# Tuning a minibinder against a largemouth bass proteinase inhibitor

Our starting design is an 86-residue helical minibinder aimed at leukocyte cysteine proteinase inhibitor 1-like, from Micropterus salmoides. All structures and binding effects here come from computation, not laboratory measurement.

Target sequence: MAEQWGPTKKATLQQISEDVKDQVEKTTGKDFEKYRACLYRKSDTNPGVMKEFLIKVNVGGPDYIHLWVRKEDQTYKLFNVKQKETKDSPLVPIPANE

Starting binder: QQRRLALIQEVQMRMLEFQDAYDEFIFAKKDVRIVLNDLLSVPAGSADYEEVRELYRYALQNYYDLFIELQQKFIELQRAIIEALQ

Modelled complex:
Amino acid sequence: MAEQWGPTKKATLQQISEDVKDQVEKTTGKDFEKYRACLYRKSDTNPGVMKEFLIKVNVGGPDYIHLWVRKEDQTYKLFNVKQKETKDSPLVPIPANE
Amino acid sequence: QQRRLALIQEVQMRMLEFQDAYDEFIFAKKDVRIVLNDLLSVPAGSADYEEVRELYRYALQNYYDLFIELQQKFIELQRAIIEALQ
Repeated sequence: MAEQWGPTKKATLQQISEDVKDQVEKTTGKDFEKYRACLYRKSDTNPGVMKEFLIKVNVGGPDYIHLWVRKEDQTYKLFNVKQKETKDSPLVPIPANE
Repeated sequence: QQRRLALIQEVQMRMLEFQDAYDEFIFAKKDVRIVLNDLLSVPAGSADYEEVRELYRYALQNYYDLFIELQQKFIELQRAIIEALQ
């Protein structure tokens, strides 16, 4: 199904980003000392449907990563991550091979 | 009747919308606390301090925006319940 993504919001979602940080570090093979969320988009268009988030995280000076996170029940799970993003790069869905 | 079923279904939809808005509001409230704690841990006058202070302003604005949205969803739920009880 095609997903709809809301506008990019200036808010951190740091708690959600921290909830999946172990998964991010396992997937990327990196330990992130700086890990500060700054922007997100939400994909939920129907009430009660699974919520998804795209989150932009600063990982050191000019370096950013994007997270695609799904809320399953009361747990957040990392669906995908894209590295080597920039401050101004658009927050978009992350294809599985990236 | 068919009208009564439609009204009940609207109440159910508004209840789900209210719960979604409540969950978002709760996370925004926690986000404000997390960012504030980060701000208090960063040396004043540093570049990181200004970055985190900006994030705090945005977390507060998001919190207020979602509080207003939550109130709107509550009012919509109340309206739907009143209509269904007529």

The binder's first helix runs from the target's Pro47 loop, past Lys51 and Lys42, to the Thr12–Gln15 stretch. Its second helix lies against the target's Lys34, Arg36, Cys38, Lys10 and Ala11. Each mutant changes the binder and is compared with the incumbent, the best design so far.

## 1. Position 16

What should phenylalanine in place of Leu16 do to binding?

Prediction: essentially nothing. Leucine rests on the target's Pro47, and the ring also reaches Thr45 and Asn46. Neighbouring contacts reshuffle, with no net benefit.

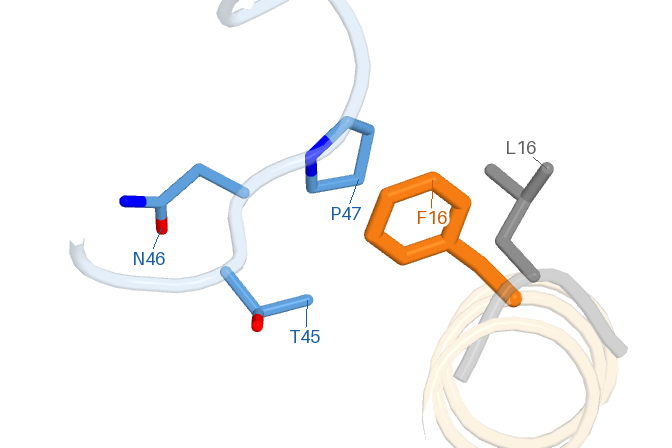
Phenylalanine in place of Leu16 near the target's Thr45, Asn46 and Pro47, with the old side chain gray, the new orange and target residues blue. In every panel, a dashed line is a polar contact in that particular model; some don't hold up in repeat predictions, and the text doesn't count them.

## 2. Positions 16 and 24

Do tyrosine in place of Leu16 and aspartate in place of Glu24 leave binding intact?

Prediction: they do. Tyrosine hydrogen-bonds to the target's Asn46 backbone, while aspartate keeps the salt bridge to Lys42 and adds one to Lys51. The binder's Asp20 loses its hydrogen bond to the target's Gly48.

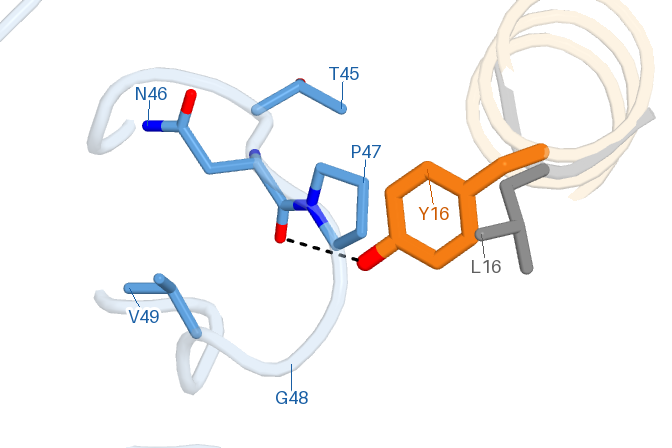
Tyrosine in place of Leu16, beside target residues Thr45 through Val49.

## 3. Position 23

Is the target held more firmly with glutamate in place of Asp23?

Prediction: no, about as firmly. Either acid only grazes the target's Lys71.

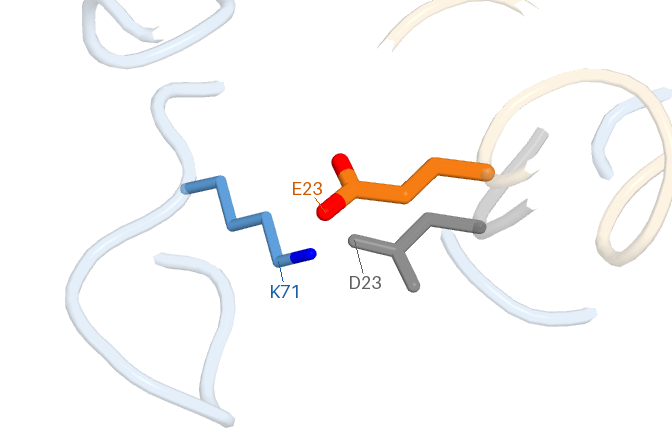
Glutamate in place of Asp23, with the target's Lys71.

## 4. Position 27

Does leucine in place of Phe27 affect binding?

Prediction: yes, binding improves, and this mutant becomes the incumbent. Phenylalanine leans on the target's Tyr76, whereas leucine settles against Ile16 and Phe53. A smaller aliphatic side chain may fit this hydrophobic patch better. The binder's Asn62 also gains a hydrogen bond to the target's Tyr40, but that appeared in the previous mutant without helping.

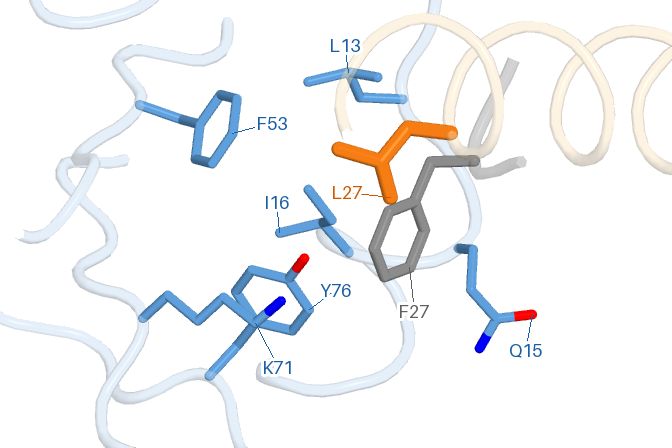
Leucine in place of Phe27, among the target's Ile16, Phe53 and Tyr76.

## 5. Position 27

What is the effect of valine in place of Leu27?

Prediction: little or none, so leucine stays. Valine keeps the target's Ile16 but misses Phe53, suggesting that Phe53 is dispensable.

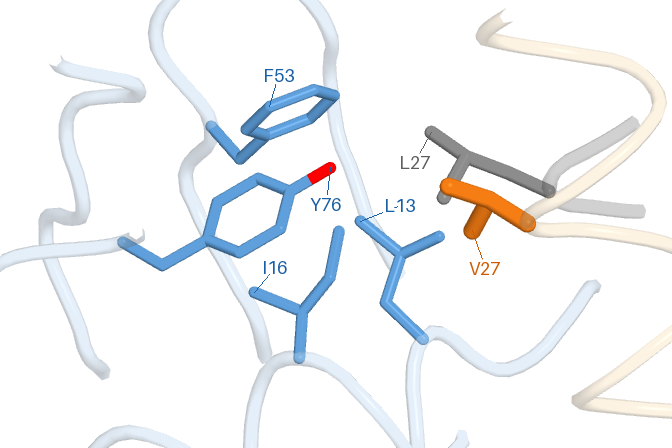
Valine in place of Leu27, with the target's Ile16 and Phe53.

## 6. Positions 16 and 20

Does binding change with phenylalanine in place of Leu16 and asparagine in place of Asp20?

Prediction: yes, for the worse. Aspartate forms a salt bridge with the target's Lys51 and a hydrogen bond to the Gly48 backbone, and uncharged asparagine keeps neither. Since Phe16 alone was neutral earlier, position 20 is the likelier cause.

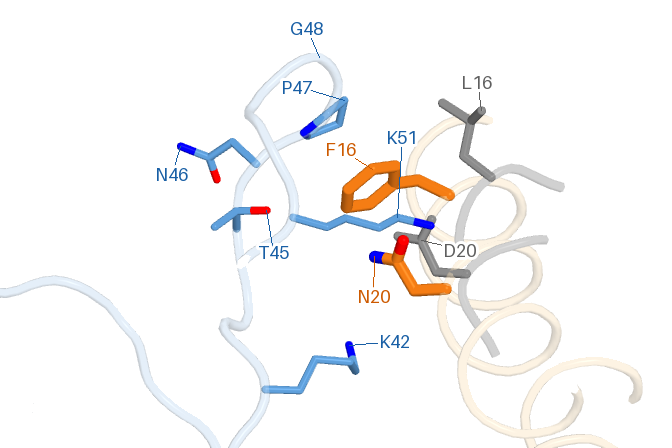
Asparagine in place of Asp20 and phenylalanine in place of Leu16, near the target's Pro47, Gly48 and Lys51.

## 7. Positions 31 and 62

Do tyrosine in place of Asp31 and histidine in place of Asn62 tighten the hold?

Prediction: no, it is far weaker. The mutant finds no reliable binding position, so its contacts cannot be read. In the incumbent, Asp31 hydrogen-bonds to the target's backbone from Thr12 to Gln14, where a bulky ring may not fit, but this pair cannot separate the two replacements.

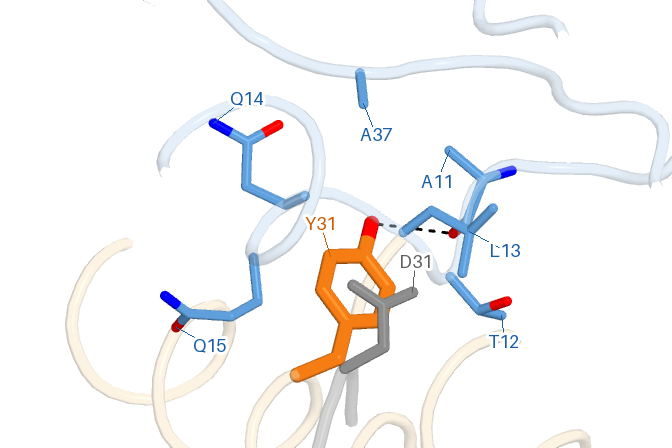
Tyrosine in place of Asp31, beside target residues Ala11 through Gln15.

## 8. Position 13

Does threonine in place of Met13 affect binding?

Prediction: it doesn't appear to. Methionine lies against the target's Pro47 and the shorter threonine hardly reaches it, so this contact seems to matter little.

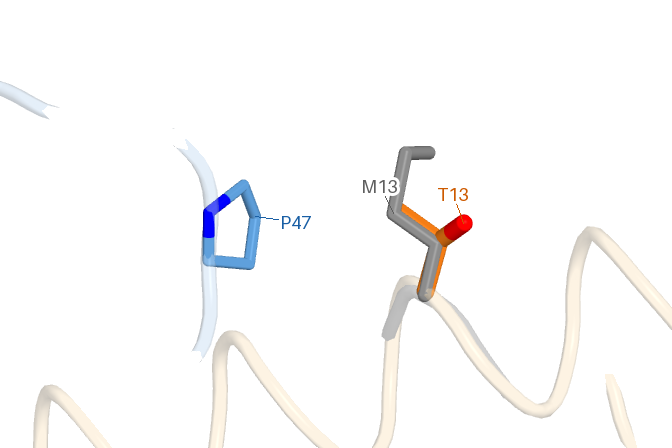
Threonine in place of Met13, with the target's Pro47.

## 9. Position 20

What should we expect from leucine in place of Asp20?

Prediction: diminished binding. Leucine touches the target's Pro47 and Lys51 but offers neither a salt bridge nor a hydrogen bond. With the asparagine result, this suggests the negative charge is what counts.

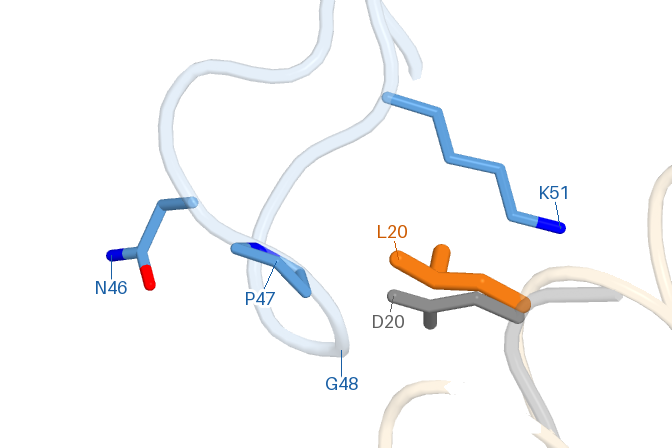
Leucine in place of Asp20, near the target's Pro47, Gly48 and Lys51.

## 10. Position 62

Does histidine in place of Asn62, on its own, change binding?

Prediction: yes, for the better, giving a new incumbent. Histidine retains asparagine's contact with the target's Ala11 and hydrogen bond to Tyr40, and also packs against Lys9 and Tyr40. A polar ring plausibly helps by doing both jobs. This points to Tyr31 as the trouble in the seventh mutant.

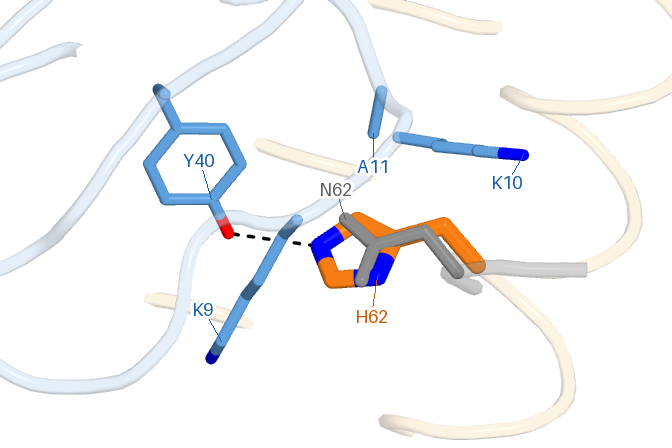
Histidine in place of Asn62, with the target's Lys9, Ala11 and Tyr40.

## 11. Positions 34 and 51

Is the target bound more firmly with leucine in place of Ile34 and phenylalanine in place of Glu51?

Prediction: yes, and both replacements carry forward. Leucine touches the target's Gln14 and Gln15, as isoleucine did. Phenylalanine trades salt bridges with the target's Lys34 and Arg36 for packing on Arg36 and Asn58. Aromatic rings often sit well against arginine, but neither replacement is tested alone, so the credit cannot be assigned.

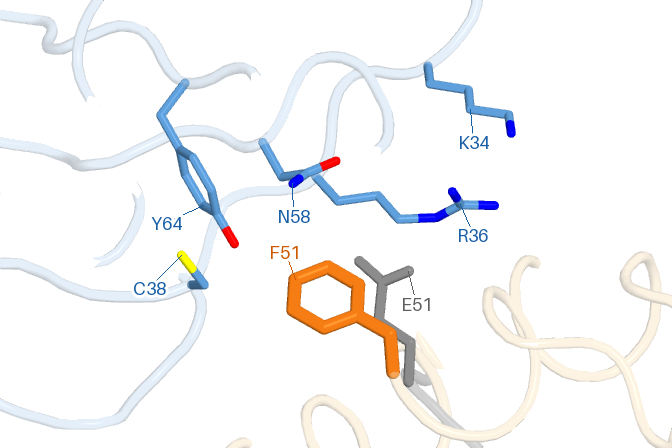
Phenylalanine in place of Glu51, near the target's Lys34, Arg36 and Asn58.

## 12. Positions 31 and 34

Do methionine in place of Asp31 and threonine in place of Leu34 affect binding?

Prediction: yes, binding weakens. Methionine lies along the target's Thr12–Gln15 stretch but cannot reproduce aspartate's hydrogen bonds to the Gln14 and Gln15 backbone. Threonine loses leucine's contact with Gln15. Either loss could be responsible.

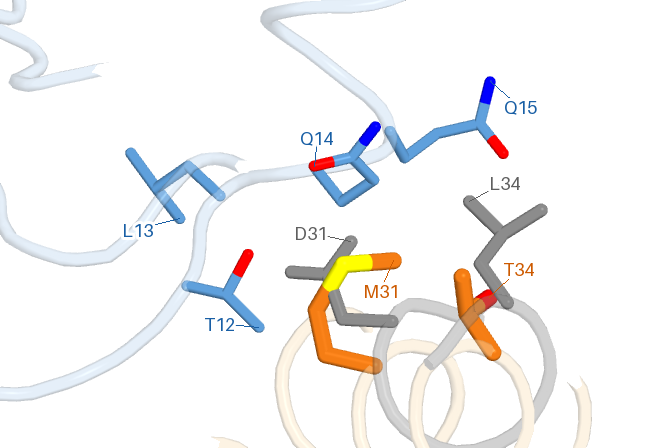
Methionine in place of Asp31 and threonine in place of Leu34, beside target residues Thr12 through Gln15.

## 13. Position 42

What does asparagine in place of Val42 do to binding?

Prediction: nothing appreciable. This binder loop position only brushes the target's Arg36 with either side chain.

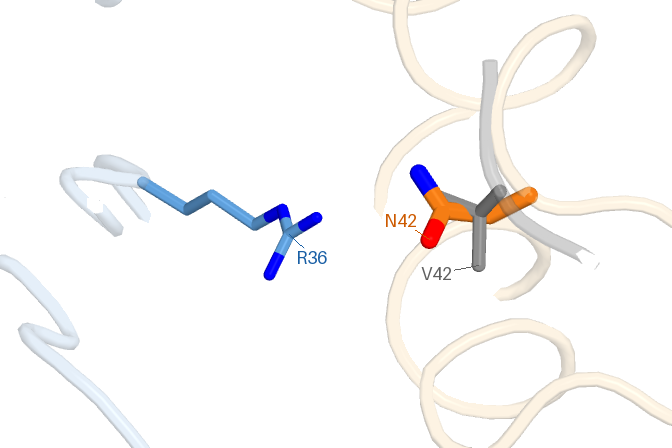
Asparagine in place of Val42, with the target's Arg36.

## 14. Position 5

Does glutamate in place of Leu5 leave binding intact?

Prediction: it does. Near the start of the first helix, neither side chain makes lasting contact with the target.

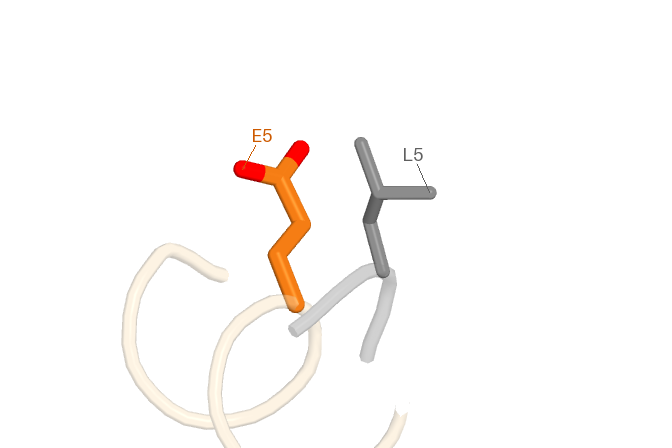
Glutamate in place of Leu5, with no target residue close enough to draw.

## 15. Positions 5 and 40

Do glutamate in place of Leu5 and lysine in place of Leu40 firm up the hold?

Prediction: no, it stays about the same. Both first-helix positions remain off the interface, so the new charges have no steady target partner.

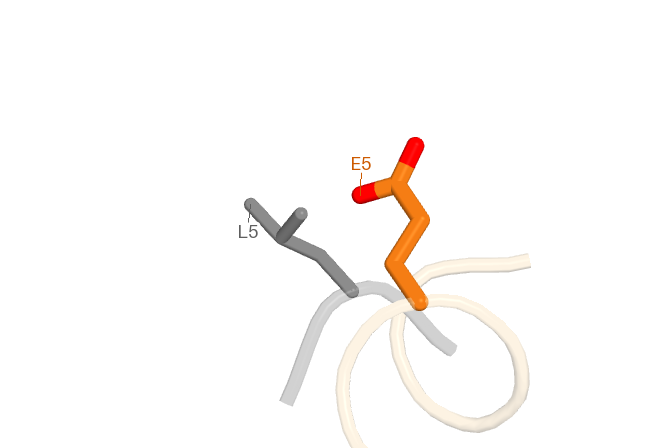
Glutamate in place of Leu5, with no target residue nearby.

## 16. Position 49

Does tryptophan in place of Tyr49 affect binding?

Prediction: apparently not. Although it sits on the second helix, neither ring steadily engages the target.

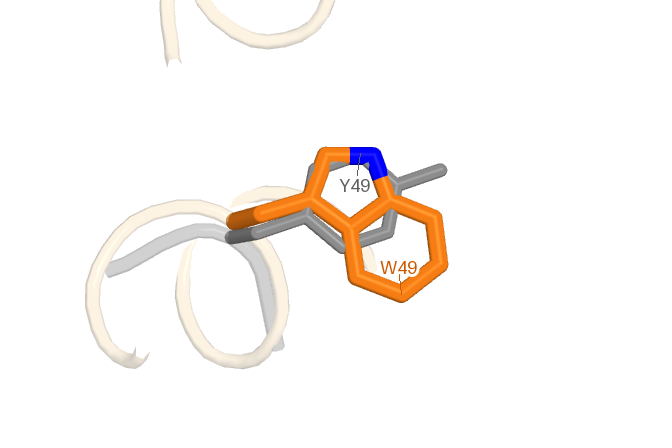
Tryptophan in place of Tyr49, with no target residue in drawing range.

## 17. Position 9

What is the effect of alanine in place of Gln9?

Prediction: none to speak of. This first-helix glutamine has no stable target contact to lose.

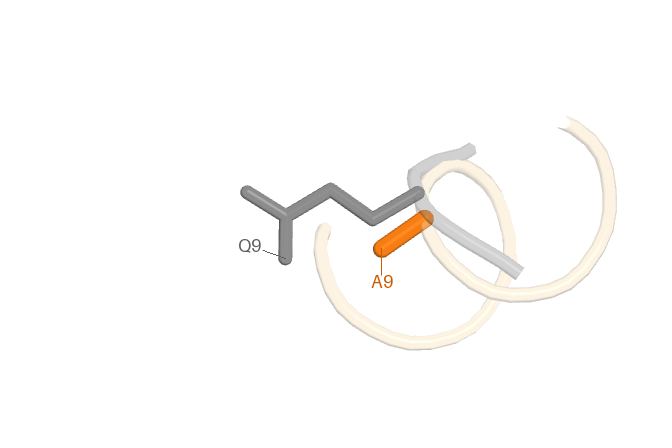
Alanine in place of Gln9, with no target residue close by.

## 18. Positions 20 and 48

Does binding change with arginine in place of Asp20 and asparagine in place of Asp48?

Prediction: yes, much for the worse, and no trustworthy pose emerges. In the incumbent's arrangement, arginine would bring positive charge toward the target's Lys51, while asparagine would forfeit salt bridges to Lys34 and Arg36. Both could hurt, though their shares are unknown.

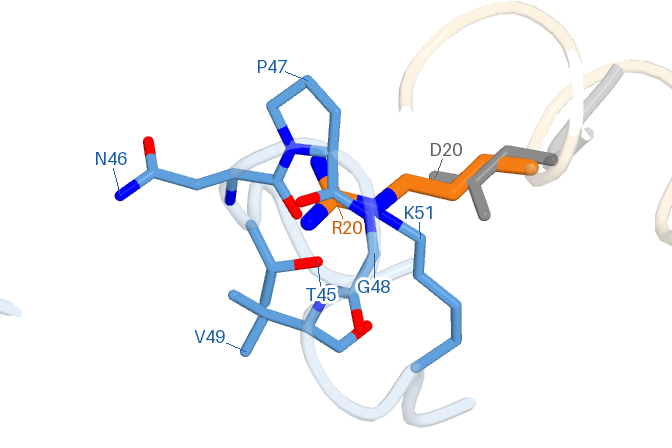
Arginine in place of Asp20, laid onto the incumbent's pose near the target's Pro47, Gly48 and Lys51.

## The resulting design

The best design is the eleventh mutant, carrying Leu27, Leu34, Phe51 and His62. It is predicted to bind far better than the start, with a confidently modelled interface.

Final binder: QQRRLALIQEVQMRMLEFQDAYDEFILAKKDVRLVLNDLLSVPAGSADYEFVRELYRYALQHYYDLFIELQQKFIELQRAIIEALQ

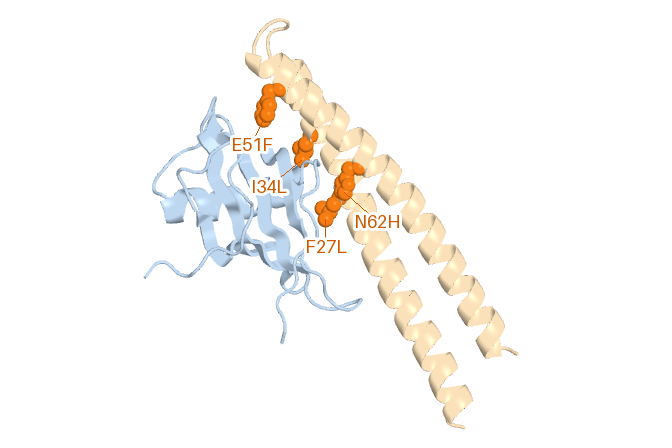
The whole complex, with the target pale blue, the binder pale orange and side chains that differ from the start as orange spheres.

## What this target wants

The predictions favor acids facing the target's basic residues and exposed backbone. Binder Asp20 meets the target's Lys51, and binder Asp31 meets the Gln14–Gln15 backbone. Every mutant replacing either fares worse, although Asp31 is only changed in pairs. The binder's Glu24, Asp38 and Asp48 add salt bridges to the target's Lys42, Arg36 and Lys34, though none is tested alone.

For packing, the predictions favor leucine or valine at binder position 27, against the target's Ile16, and histidine at 62, against Tyr40. Binder Leu34 and Phe51 are favored as a pair, facing the target's Gln14–Gln15 and Arg36 respectively.

They argue against neutral or positive side chains at binder position 20, and probably against bulky or nonpolar ones at 31. Larger rings at 16 bring no predicted gain, and neither do the replacements tried at the fringe of the interface or beyond it.